How does an antibody grip a surface that is mostly polar? The chosen site on ferrous iron transport protein A, from Gammaproteobacteria, mixes acidic and basic side chains with a few rings, spread across loops, helices and strands. Water already suits most of these groups, so an antibody Fv has to offer them something better.

The target sequence: MTISFCSLKPGESAQLVEYRDVPHDYQQHLESMGLTVGTWFCVERIAPLGDPMQIRLRGFSLGLRKQEASGLRVIKR

The starting Fv: VH: QVQLKESGPDLVQPSQTLSLTCTVSGFSVTSYGVHWVRQPPGKGLEWVGTLESGGKTNYNSALKSRLSISRDTSKNQVFLKLSSLETEDTAMYYCTRRPVWQNSENGVSYWGQGTSVTVSS VL: DIQMTQTTSSLSASLGDRVTFSCRASQDVEDELNWYQQKPDGTVKLLIFYTSNLASGVPSRFSGSGSGTDYSLTIANLEQEDFATYFCQQAVNLPYTFGSGTKLEIK

Modelled complex:
Amino acid sequence: MTISFCSLKPGESAQLVEYRDVPHDYQQHLESMGLTVGTWFCVERIAPLGDPMQIRLRGFSLGLRKQEASGLRVIKR
Amino acid sequence: QVQLKESGPDLVQPSQTLSLTCTVSGFSVTSYGVHWVRQPPGKGLEWVGTLESGGKTNYNSALKSRLSISRDTSKNQVFLKLSSLETEDTAMYYCTRRPVWQNSENGVSYWGQGTSVTVSS
Amino acid sequence: DIQMTQTTSSLSASLGDRVTFSCRASQDVEDELNWYQQKPDGTVKLLIFYTSNLASGVPSRFSGSGSGTDYSLTIANLEQEDFATYFCQQAVNLPYTFGSGTKLEIK
């Protein structure tokens, strides 16, 4: 079942399945960082106000702001 | 400056096909998705569908069987076709670029002025 | 489909007042909740995105709050230009549904 990236909690792992209605430049930026469709990642932490979300993929950490990542659709492990 | 402008016929008959054009300037329709939203007279806004920057379409399920959204990237235009028109399709039709807050845009959103379509015999 | 309910169809208020608009979703919309202003001439603009973030150029007298299924828009110190219709919209699941709107009228 696909859910929003923004609904993930610390410690959860998920796979990116779709960039939905995301600006082309932002999608290209994340793809250049290794976050492509099919990529597995884990949520490391979420800041106290719920933003940003820090994820781990391909051996490094990436911080995403919730509102910027709202179009990322995922499947939770 | 970013502008979206809707154009098309203002009066059409039931059973015909509505064809609307959204002419976009100030950004490429391949860089940002374009949404269609409509508002029947005296009623609320209804999301119709979207054409994403990569060319994928998403349609409101209530309209999906009659709806087609496409684009001409060389003219930077997005098209709405709604077939088998009914009087309930009478509405103001808007094209819009949804709120964008990526890349430091801080929730920028653009709406066209809207175009009025009446479906009547 | 997610239903967005704005039970109040109109509100009356005076210049300088503080008003609050309510919006309820039929299921959790994960804070992906926007607010729009529609002027009488039909022009629409975004006010609040992702529950509480002010859109570019929107005065600070506007604010948004909420979570889960319950969301609010507040306008402090009402000005003449604020008398319009306000719509909420969820952006979590297709179709991206709107509330029916609440018209703010001058008392």
């Amino acid at each position: 079942m696909t859910i929003s990236f923004c609904s993930l909690k610390p410690g959860e792992s998920a796979q990116l399945v779709e960039y939905r209605d995301v600006p082309h430049d932002y999608q290209q930026h994340l793809e250049s960082m290794g976050l492509t469709v099919g990529t597995w990642f884990c949520v490391e932490r979420i800041a106290p106000l719920g933003d940003p979300m820090q994820i781990r993929l391909r051996g490094f950490s990436l911080g995403l702001r919730k509102q910027e990542a709202s179009g990322l659709r995922v499947i939770k492990r | 400056q970013v502008q979206l402008k809707e154009s098309g016929p203002d009066l059409v008959q039931p059973s015909q096909t509505l064809s609307l054009t959204c002419t976009v300037s100030g950004f490429s329709v391949t860089s940002y998705g374009v949404h269609w939203v409509r508002q029947p007279p005296g009623k609320g806004l209804e999301w119709v569908g979207t054409l994403e920057s990569g060319g994928k379409t998403n349609y409101n399920s209530a309209l999906k069987s009659r709806l087609s959204i496409s684009r001409d990237t060389s003219k930077n235009q997005v098209f709405l076709k709604l077939s088998s028109l009914e009087t309930e399709d009478t509405a103001m039709y808007y094209c819009t670029r949804r709120p964008v807050w990526q890349n430091s845009e801080n929730g920028v959103s653009y709406w066209g002025q809207g175009t009025s379509v009446t479906v009547s015999s | 489909d997610i239903q967005m309910t704005q039970t109040t169809s109109s509100l009356s208020a005076s210049l300088g007042d503080r008003v609050t608009f309510s919006c309820r979703a039929s299921q959790d919309v994960e804070d992906e909740l926007n607010w729009y202003q529609q002027k009488p001439d039909g022009t629409v603009k975004l006010l609040i995105f992702y529950t509480s973030n002010l859109a570019s150029g929107v005065p600070s007298r506007f604010s948004g709050s909420g979570s889960g299924t319950d969301y609010s828009l507040t306008i402090a110190n009402l000005e003449q230009e604020d008398f319009a219709t306000y719509f909420c919209q969820q952006a979590v699941n297709l179709p991206y549904t709107f509330g029916s709107g609440t018209k703010l009228e001058i008392k």

Residues are numbered sequentially along each chain, with no antibody numbering scheme. All structures and binding outcomes here are computed predictions, and none has been measured. Each variant is built from, and compared with, the current lead, which at first is the starting Fv.

What happens when heavy-chain Val100 goes to Phe? This CDR-H3 valine rests against target Pro23.

Result: Predicted binding is essentially unchanged, and the lead stays. The ring also reaches target Tyr26 and Glu68, but heavy-chain His35 loosens its contact with target Asp21, which may offset the gain.

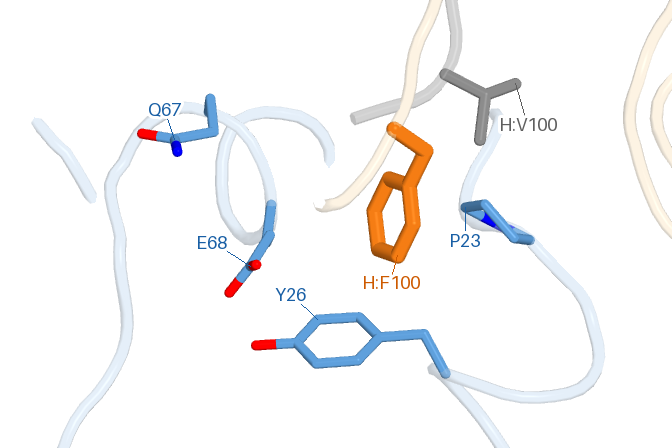
Heavy-chain Val100 to Phe near target Pro23, Tyr26 and Glu68, with the old side chain gray, the new one orange and the target blue. Only one of the repeated predictions is pictured each time, with dashes for its possible hydrogen bonds; the text follows the consensus of the predictions, so the two can differ.

How does light-chain Tyr50 to Ile fare? The tyrosine, in CDR-L2, lies against Lys66 and Gln67 in a target helix.

Result: The replacement is predicted to impair binding and is dropped. Isoleucine keeps Lys66 but loses Gln67, probably because a short, branched chain covers less of the helix than a flat ring.

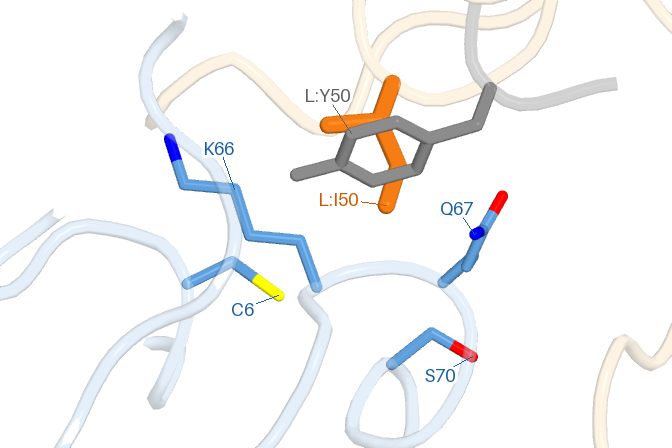
Light-chain Tyr50 to Ile beside target Lys66 and Gln67.

What about heavy-chain Gln102 to Ile? This CDR-H3 glutamine touches target Pro23, Tyr26 and Glu68, and hydrogen-bonds to the Glu68 backbone.

Result: Predicted binding holds level, so glutamine stays. Isoleucine retains Pro23 and Tyr26 while giving up Glu68, suggesting that the hydrogen bond is replaceable.

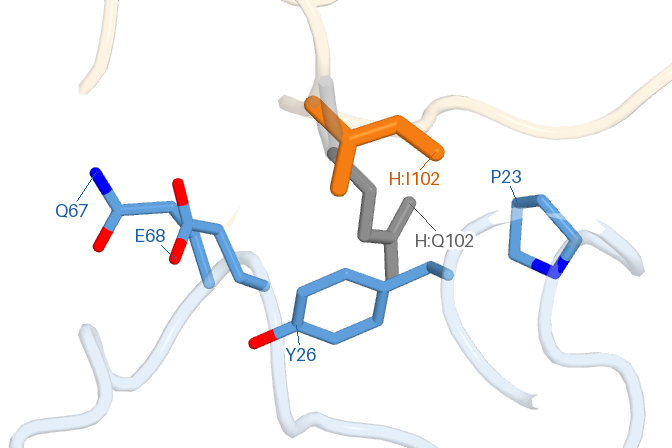
Heavy-chain Gln102 to Ile near target Pro23, Tyr26 and Glu68.

What does light-chain Tyr50 to Phe do? The ring that meets target Lys66 and Gln67 loses only its hydroxyl.

Result: This variant is predicted to improve binding and becomes the current lead. Phenylalanine keeps both neighbors and adds target Cys6. A nonpolar ring tip plausibly settles more easily beside that hydrophobic side chain.

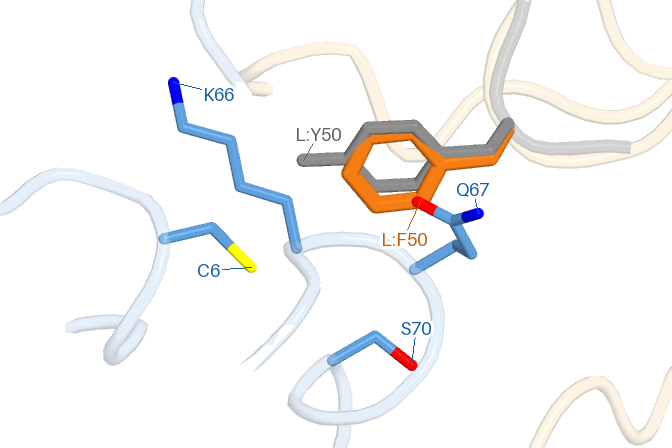
Light-chain Tyr50 to Phe among target Cys6, Lys66 and Gln67.

What follows from heavy-chain Ser31 to Gln? The CDR-H1 serine forms a backbone-to-backbone hydrogen bond with target His24.

Result: Predicted binding hardly moves, and the replacement is set aside. Glutamine preserves that bond, leans on His24 and Asp25, and hydrogen-bonds to the backbone and side chain of Asp25. Such bonds may only repay the cost of displacing water.

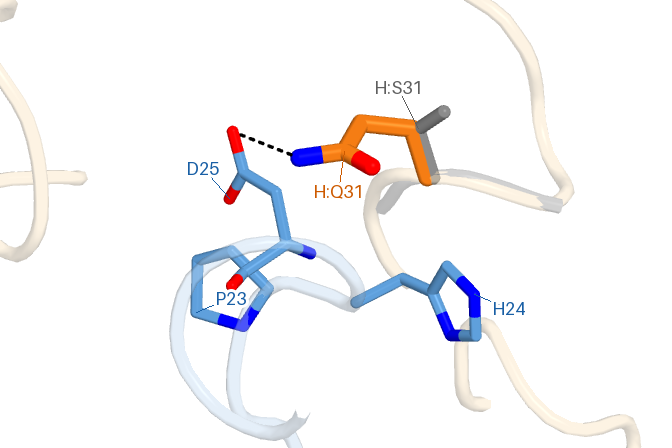
Heavy-chain Ser31 to Gln beside target His24 and Asp25.

How do light-chain Glu30 to Asp, Phe50 to Val, Asn93 to Ala and Tyr96 to Arg work together? On the target, Glu30 touches Ser7; Phe50 covers Cys6, Lys66 and Gln67; Asn93 hydrogen-bonds to Arg73; and Tyr96 grazes Arg20.

Result: The set is predicted to impair binding severely and is discarded. No reliable bound arrangement emerges. Losing the ring, removing a hydrogen-bonding group and putting positive charge near Arg20 could each contribute.

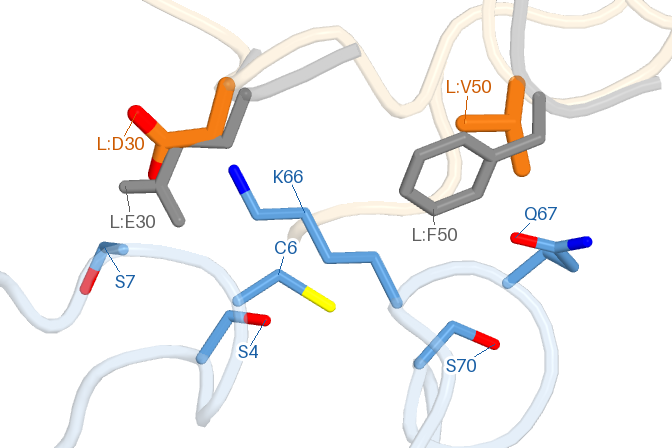
Light-chain Phe50 to Val and Glu30 to Asp, overlaid on the earlier pose, near target Cys6, Ser7, Lys66 and Gln67.

What comes of heavy-chain Gly33 to Pro, Ser53 to Thr and Arg98 to Leu, with light-chain Phe50 to Tyr? Gly33 skims target Asp21, Ser53 skims target Val22 and His24, and Arg98 forms a salt bridge with Asp21. Phe50 sits on its Cys6, Lys66 and Gln67 patch.

Result: The prediction is about even, leaving the lead in place. Pro33 meets Asp21 and Val22, and Thr53 meets His24. Leu98 makes no lasting contact, and Tyr50 keeps only Gln67. Gains and losses may cancel, but the salt bridge appears dispensable in this combination.

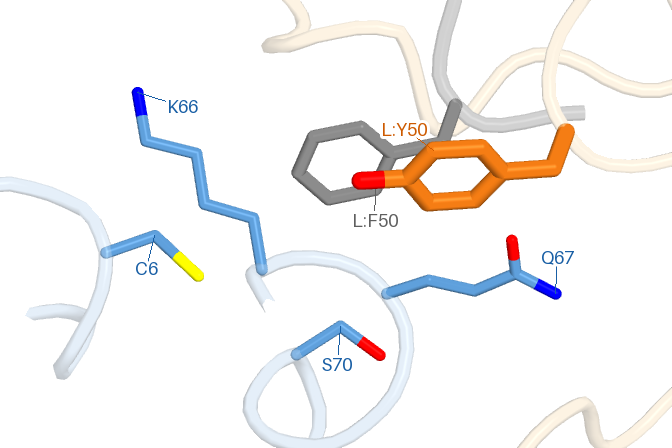
Light-chain Phe50 to Tyr with target Cys6, Lys66 and Gln67.

How does the interface respond to heavy-chain Glu52 to Leu? This CDR-H2 glutamate touches target Arg20 and Asp21 and hydrogen-bonds to the Asp21 backbone, while sitting near the like charge of target Glu18.

Result: Leucine is predicted to impair binding sharply and is not kept. Only the Asp21 contact survives, and heavy-chain Lys56 loses its salt bridge to target Glu18. The glutamate seems to support a polar network worth more than any repulsion it causes.

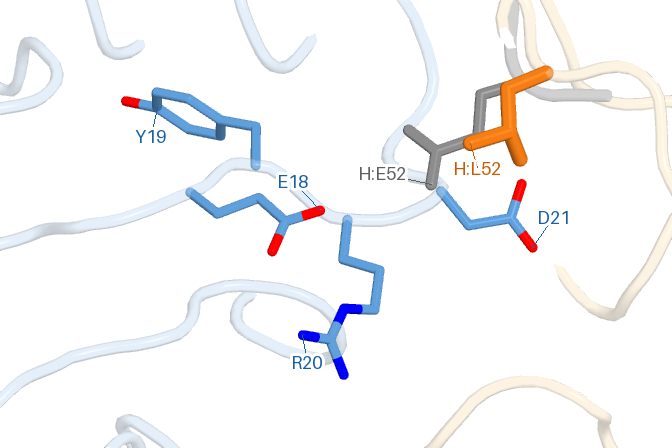
Heavy-chain Glu52 to Leu near target Glu18, Arg20 and Asp21.

And heavy-chain Lys56 to Tyr? This is the CDR-H2 lysine paired with Glu18 on a target strand.

Result: A large drop in predicted binding rules it out. The variant has no dependable pose to inspect. Tyrosine removes the charge and adds a rigid ring, and either could matter.

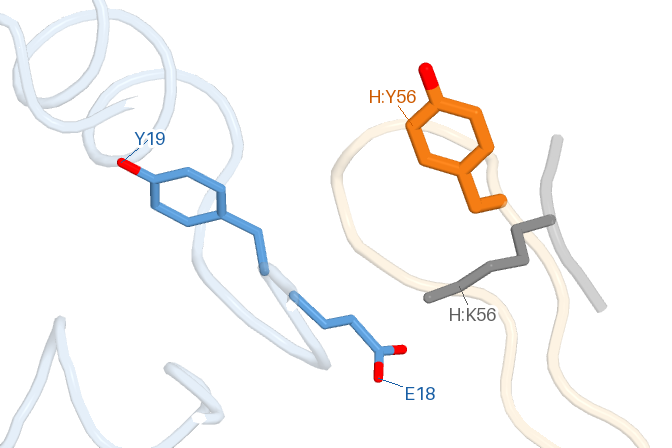
Heavy-chain Lys56 to Tyr beside target Glu18 and Tyr19.

What is the effect of light-chain Leu94 to Lys? The CDR-L3 leucine lies along target Arg20.

Result: Lysine is predicted to impair binding greatly, so leucine remains. The new side chain finds no stable partner, and contacts with target Ser7, Glu68 and Ser70 fall away elsewhere. Leucine can rest on arginine's hydrocarbon stem, whereas lysine is probably repelled by its charge.

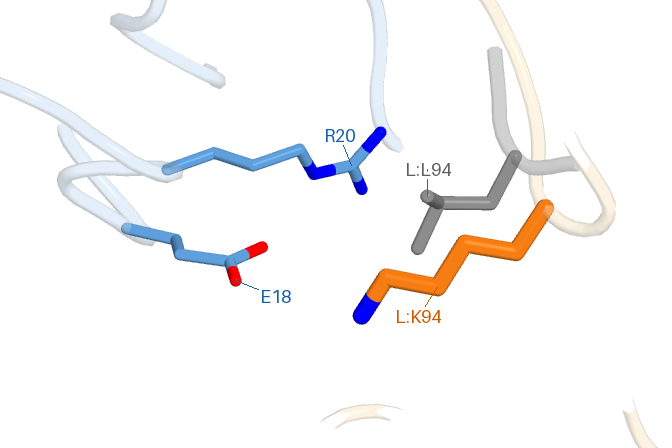
Light-chain Leu94 to Lys near target Glu18 and Arg20.

Where does heavy-chain Tyr32 to Asp lead? The CDR-H1 tyrosine sits against target Pro23.

Result: Predicted binding falls steeply, and the lead is retained. No trustworthy complex forms in the prediction. Aromatic rings pair well with proline, while aspartate offers little surface and would bring negative charge toward target Asp21.

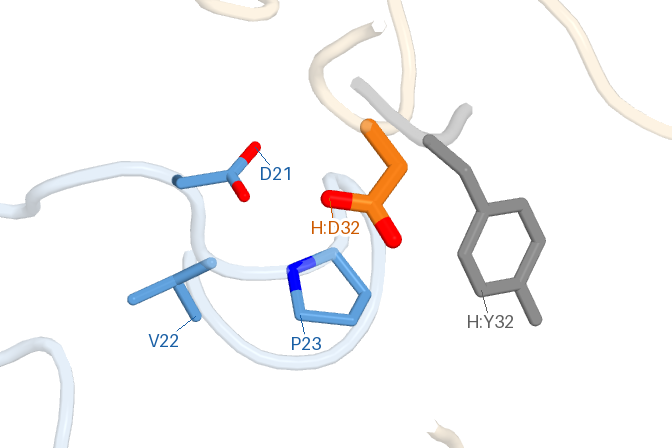
Heavy-chain Tyr32 to Asp, overlaid on the earlier pose, near target Asp21, Val22 and Pro23.

What does heavy-chain Val100 to Phe do now that the light chain carries Phe50? In the current lead, this valine has no consistent target contact.

Result: Here the replacement is predicted to improve binding, giving a new lead. The ring reaches target Pro23, Tyr26 and Ser70, and light-chain Glu32 gains a hydrogen bond to Ser70, although heavy-chain Trp101 and Gln102 lose their bonds to the target backbone. Phenylalanine likely fills space that valine now leaves empty, so the same replacement can have a different value in a different background.

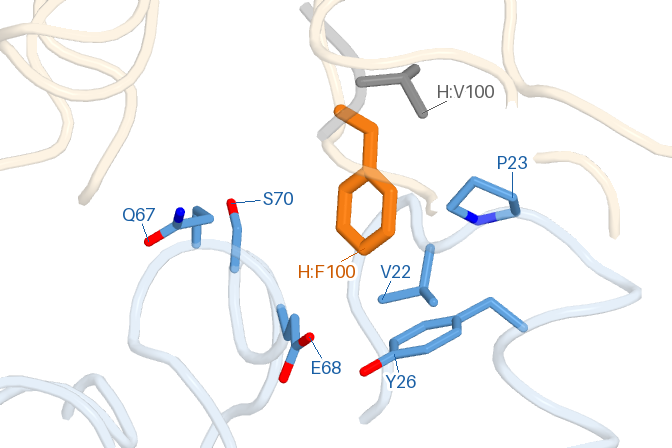
Heavy-chain Val100 to Phe among target Pro23, Tyr26 and Ser70.

How does heavy-chain Ser31 to Gln combine with heavy-chain Trp101 to Gln and light-chain Glu30 to Asn and Ala91 to Leu? Ser31 bonds to the target His24 backbone, Trp101 covers target Gln67 and Glu68, Glu30 touches target Ser7, and Ala91 has no regular partner.

Result: Together they are predicted to improve binding, and all four enter the current lead. Gln31 adds a hydrogen bond to the Asp25 backbone, Gln101 hydrogen-bonds to Glu68, and Asn30 reaches Cys6 as well as Ser7. Leu91 stays clear of the target. Neutral amides may suit these polar edges, but no single replacement can take the credit, and Gln31 alone made no difference earlier.

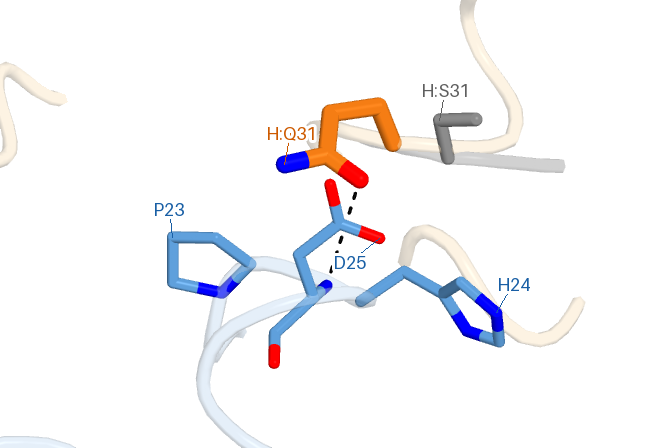
Heavy-chain Ser31 to Gln alongside target Pro23, His24 and Asp25.

What happens with heavy-chain Arg98 to Trp? The CDR-H3 arginine now holds both a salt bridge to target Asp21 and a hydrogen bond to target Ser70.

Result: Tryptophan is predicted to impair binding heavily and is rejected. It makes no persistent contact, the pose moves, and heavy-chain Gln101 loses its bond to target Glu68. Since leucine was tolerated here in a combination, the ring's bulk may matter as well as the lost charge.

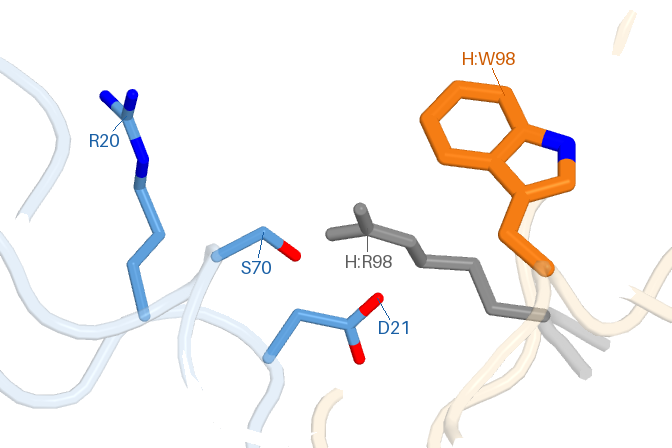
Heavy-chain Arg98 to Trp near target Asp21 and Ser70.

What about heavy-chain Gln31 to Ser, Gly33 to Ala and Phe100 to Val, plus light-chain Phe50 to Tyr? On the target, Gln31 engages His24 and Asp25, Gly33 brushes Asp21, Phe100 spans Pro23, Tyr26 and Glu68, and Phe50 meets Cys6, Lys66, Gln67 and Ser70.

Result: This combination is predicted to impair binding, so the lead stands. Ser31 gives up Asp25 and Val100 loses touch with the target, while Ala33 meets Asp21 and Tyr50 keeps the same neighbors. The outcome fits the earlier gains from both phenylalanines, without isolating either.

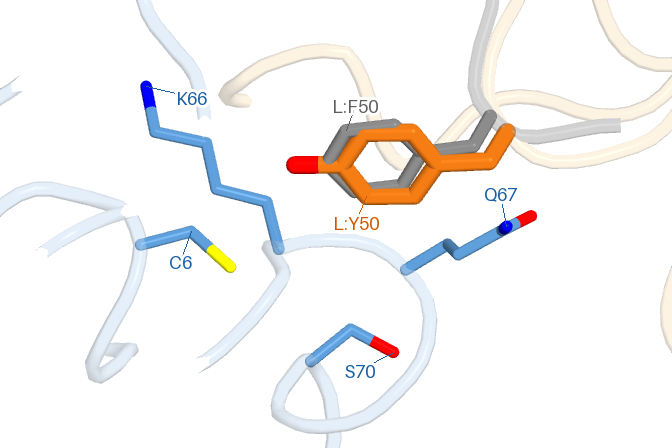
Light-chain Phe50 to Tyr amid target Cys6, Lys66, Gln67 and Ser70.

How do heavy-chain Thr30 to Lys and Lys56 to Val fare with light-chain Glu32 to Asn and Phe50 to His? On the target, Thr30 grazes His24, Lys56 pairs with Glu18, Glu32 hydrogen-bonds to Ser4 and touches Ser70, and Phe50 covers the patch from Cys6 to Gln67 and Ser70.

Result: Predicted binding is much the same, and nothing is carried forward. Lys30 still grazes His24, Val56 has no firm contact, Asn32 only skims Ser70, and His50 keeps Lys66 and Gln67. The contacts do not explain this tolerance, but it suggests that Tyr56 suffered from more than a missing salt bridge.

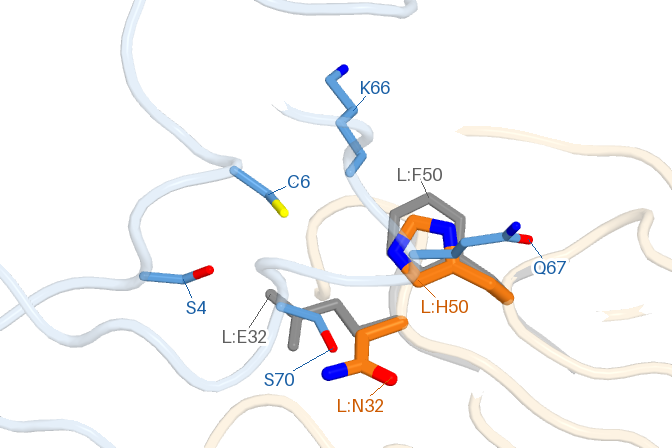
Light-chain Phe50 to His and Glu32 to Asn near target Ser4, Lys66, Gln67 and Ser70.

What does light-chain Phe50 to Leu do by itself? The phenylalanine contacts target Cys6, Lys66, Gln67 and Ser70.

Result: Leucine is predicted to impair binding, and phenylalanine stays. Only Cys6 remains in reach, and light-chain Asn53 loses its hydrogen bond to target Gln67. As with isoleucine, hydrophobicity seems insufficient without a flat ring.

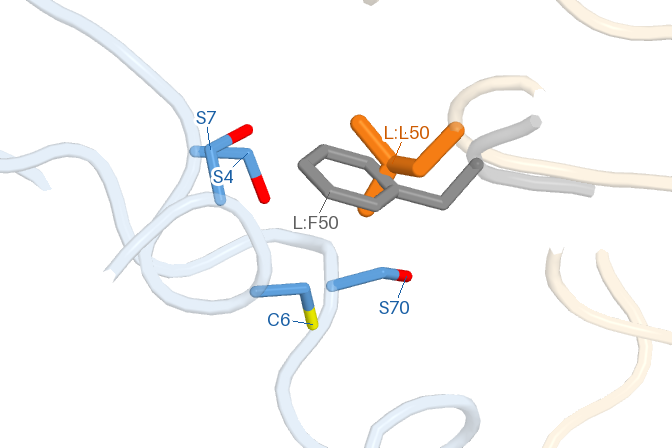
Light-chain Phe50 to Leu, with the earlier binder overlaid on the new pose, near target Cys6 and Ser70.

The best design overall carries heavy-chain Ser31 to Gln, Val100 to Phe and Trp101 to Gln, with light-chain Glu30 to Asn, Tyr50 to Phe and Ala91 to Leu. It is predicted to bind far better than the starting Fv, with a confidently modelled interface.

Its sequence: VH: QVQLKESGPDLVQPSQTLSLTCTVSGFSVTQYGVHWVRQPPGKGLEWVGTLESGGKTNYNSALKSRLSISRDTSKNQVFLKLSSLETEDTAMYYCTRRPFQQNSENGVSYWGQGTSVTVSS VL: DIQMTQTTSSLSASLGDRVTFSCRASQDVNDELNWYQQKPDGTVKLLIFFTSNLASGVPSRFSGSGSGTDYSLTIANLEQEDFATYFCQQLVNLPYTFGSGTKLEIK

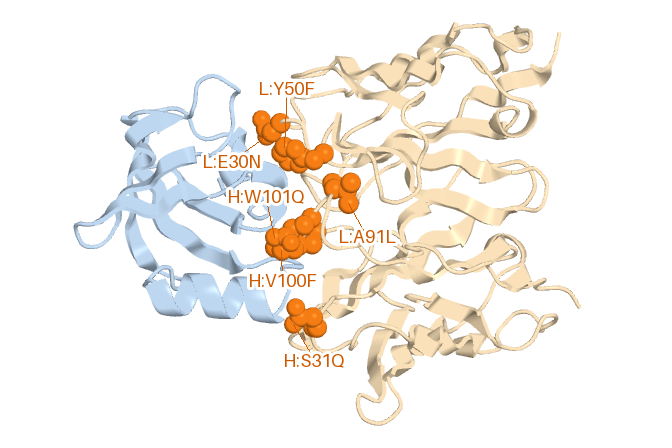
The final complex, with the target pale blue, the binder pale orange and side chains that differ from the start shown as orange spheres.

So what does this target want? The predictions favor aromatic rings on its small nonpolar patches: heavy-chain Tyr32 and Phe100 around target Pro23, and light-chain Phe50 across target Cys6, Lys66 and Gln67. Around target Arg20 and Asp21, they favor a hydrogen-bonding acid at heavy-chain 52 and an uncharged, hydrophobic side chain at light-chain 94.

Heavy-chain Lys56 and Arg98 complement target Glu18 and Asp21, although each can give way to a smaller aliphatic residue in some combinations. Amides at heavy-chain 31 and 101 and light-chain 30 fit the polar edges, with support only as a group that includes light-chain Leu91.

The predictions argue against aliphatic side chains at light-chain 50, bulky rings at heavy-chain 56 or 98, leucine at heavy-chain 52, an acid at heavy-chain 32, and positive charge at light-chain 94, where it would face target Arg20.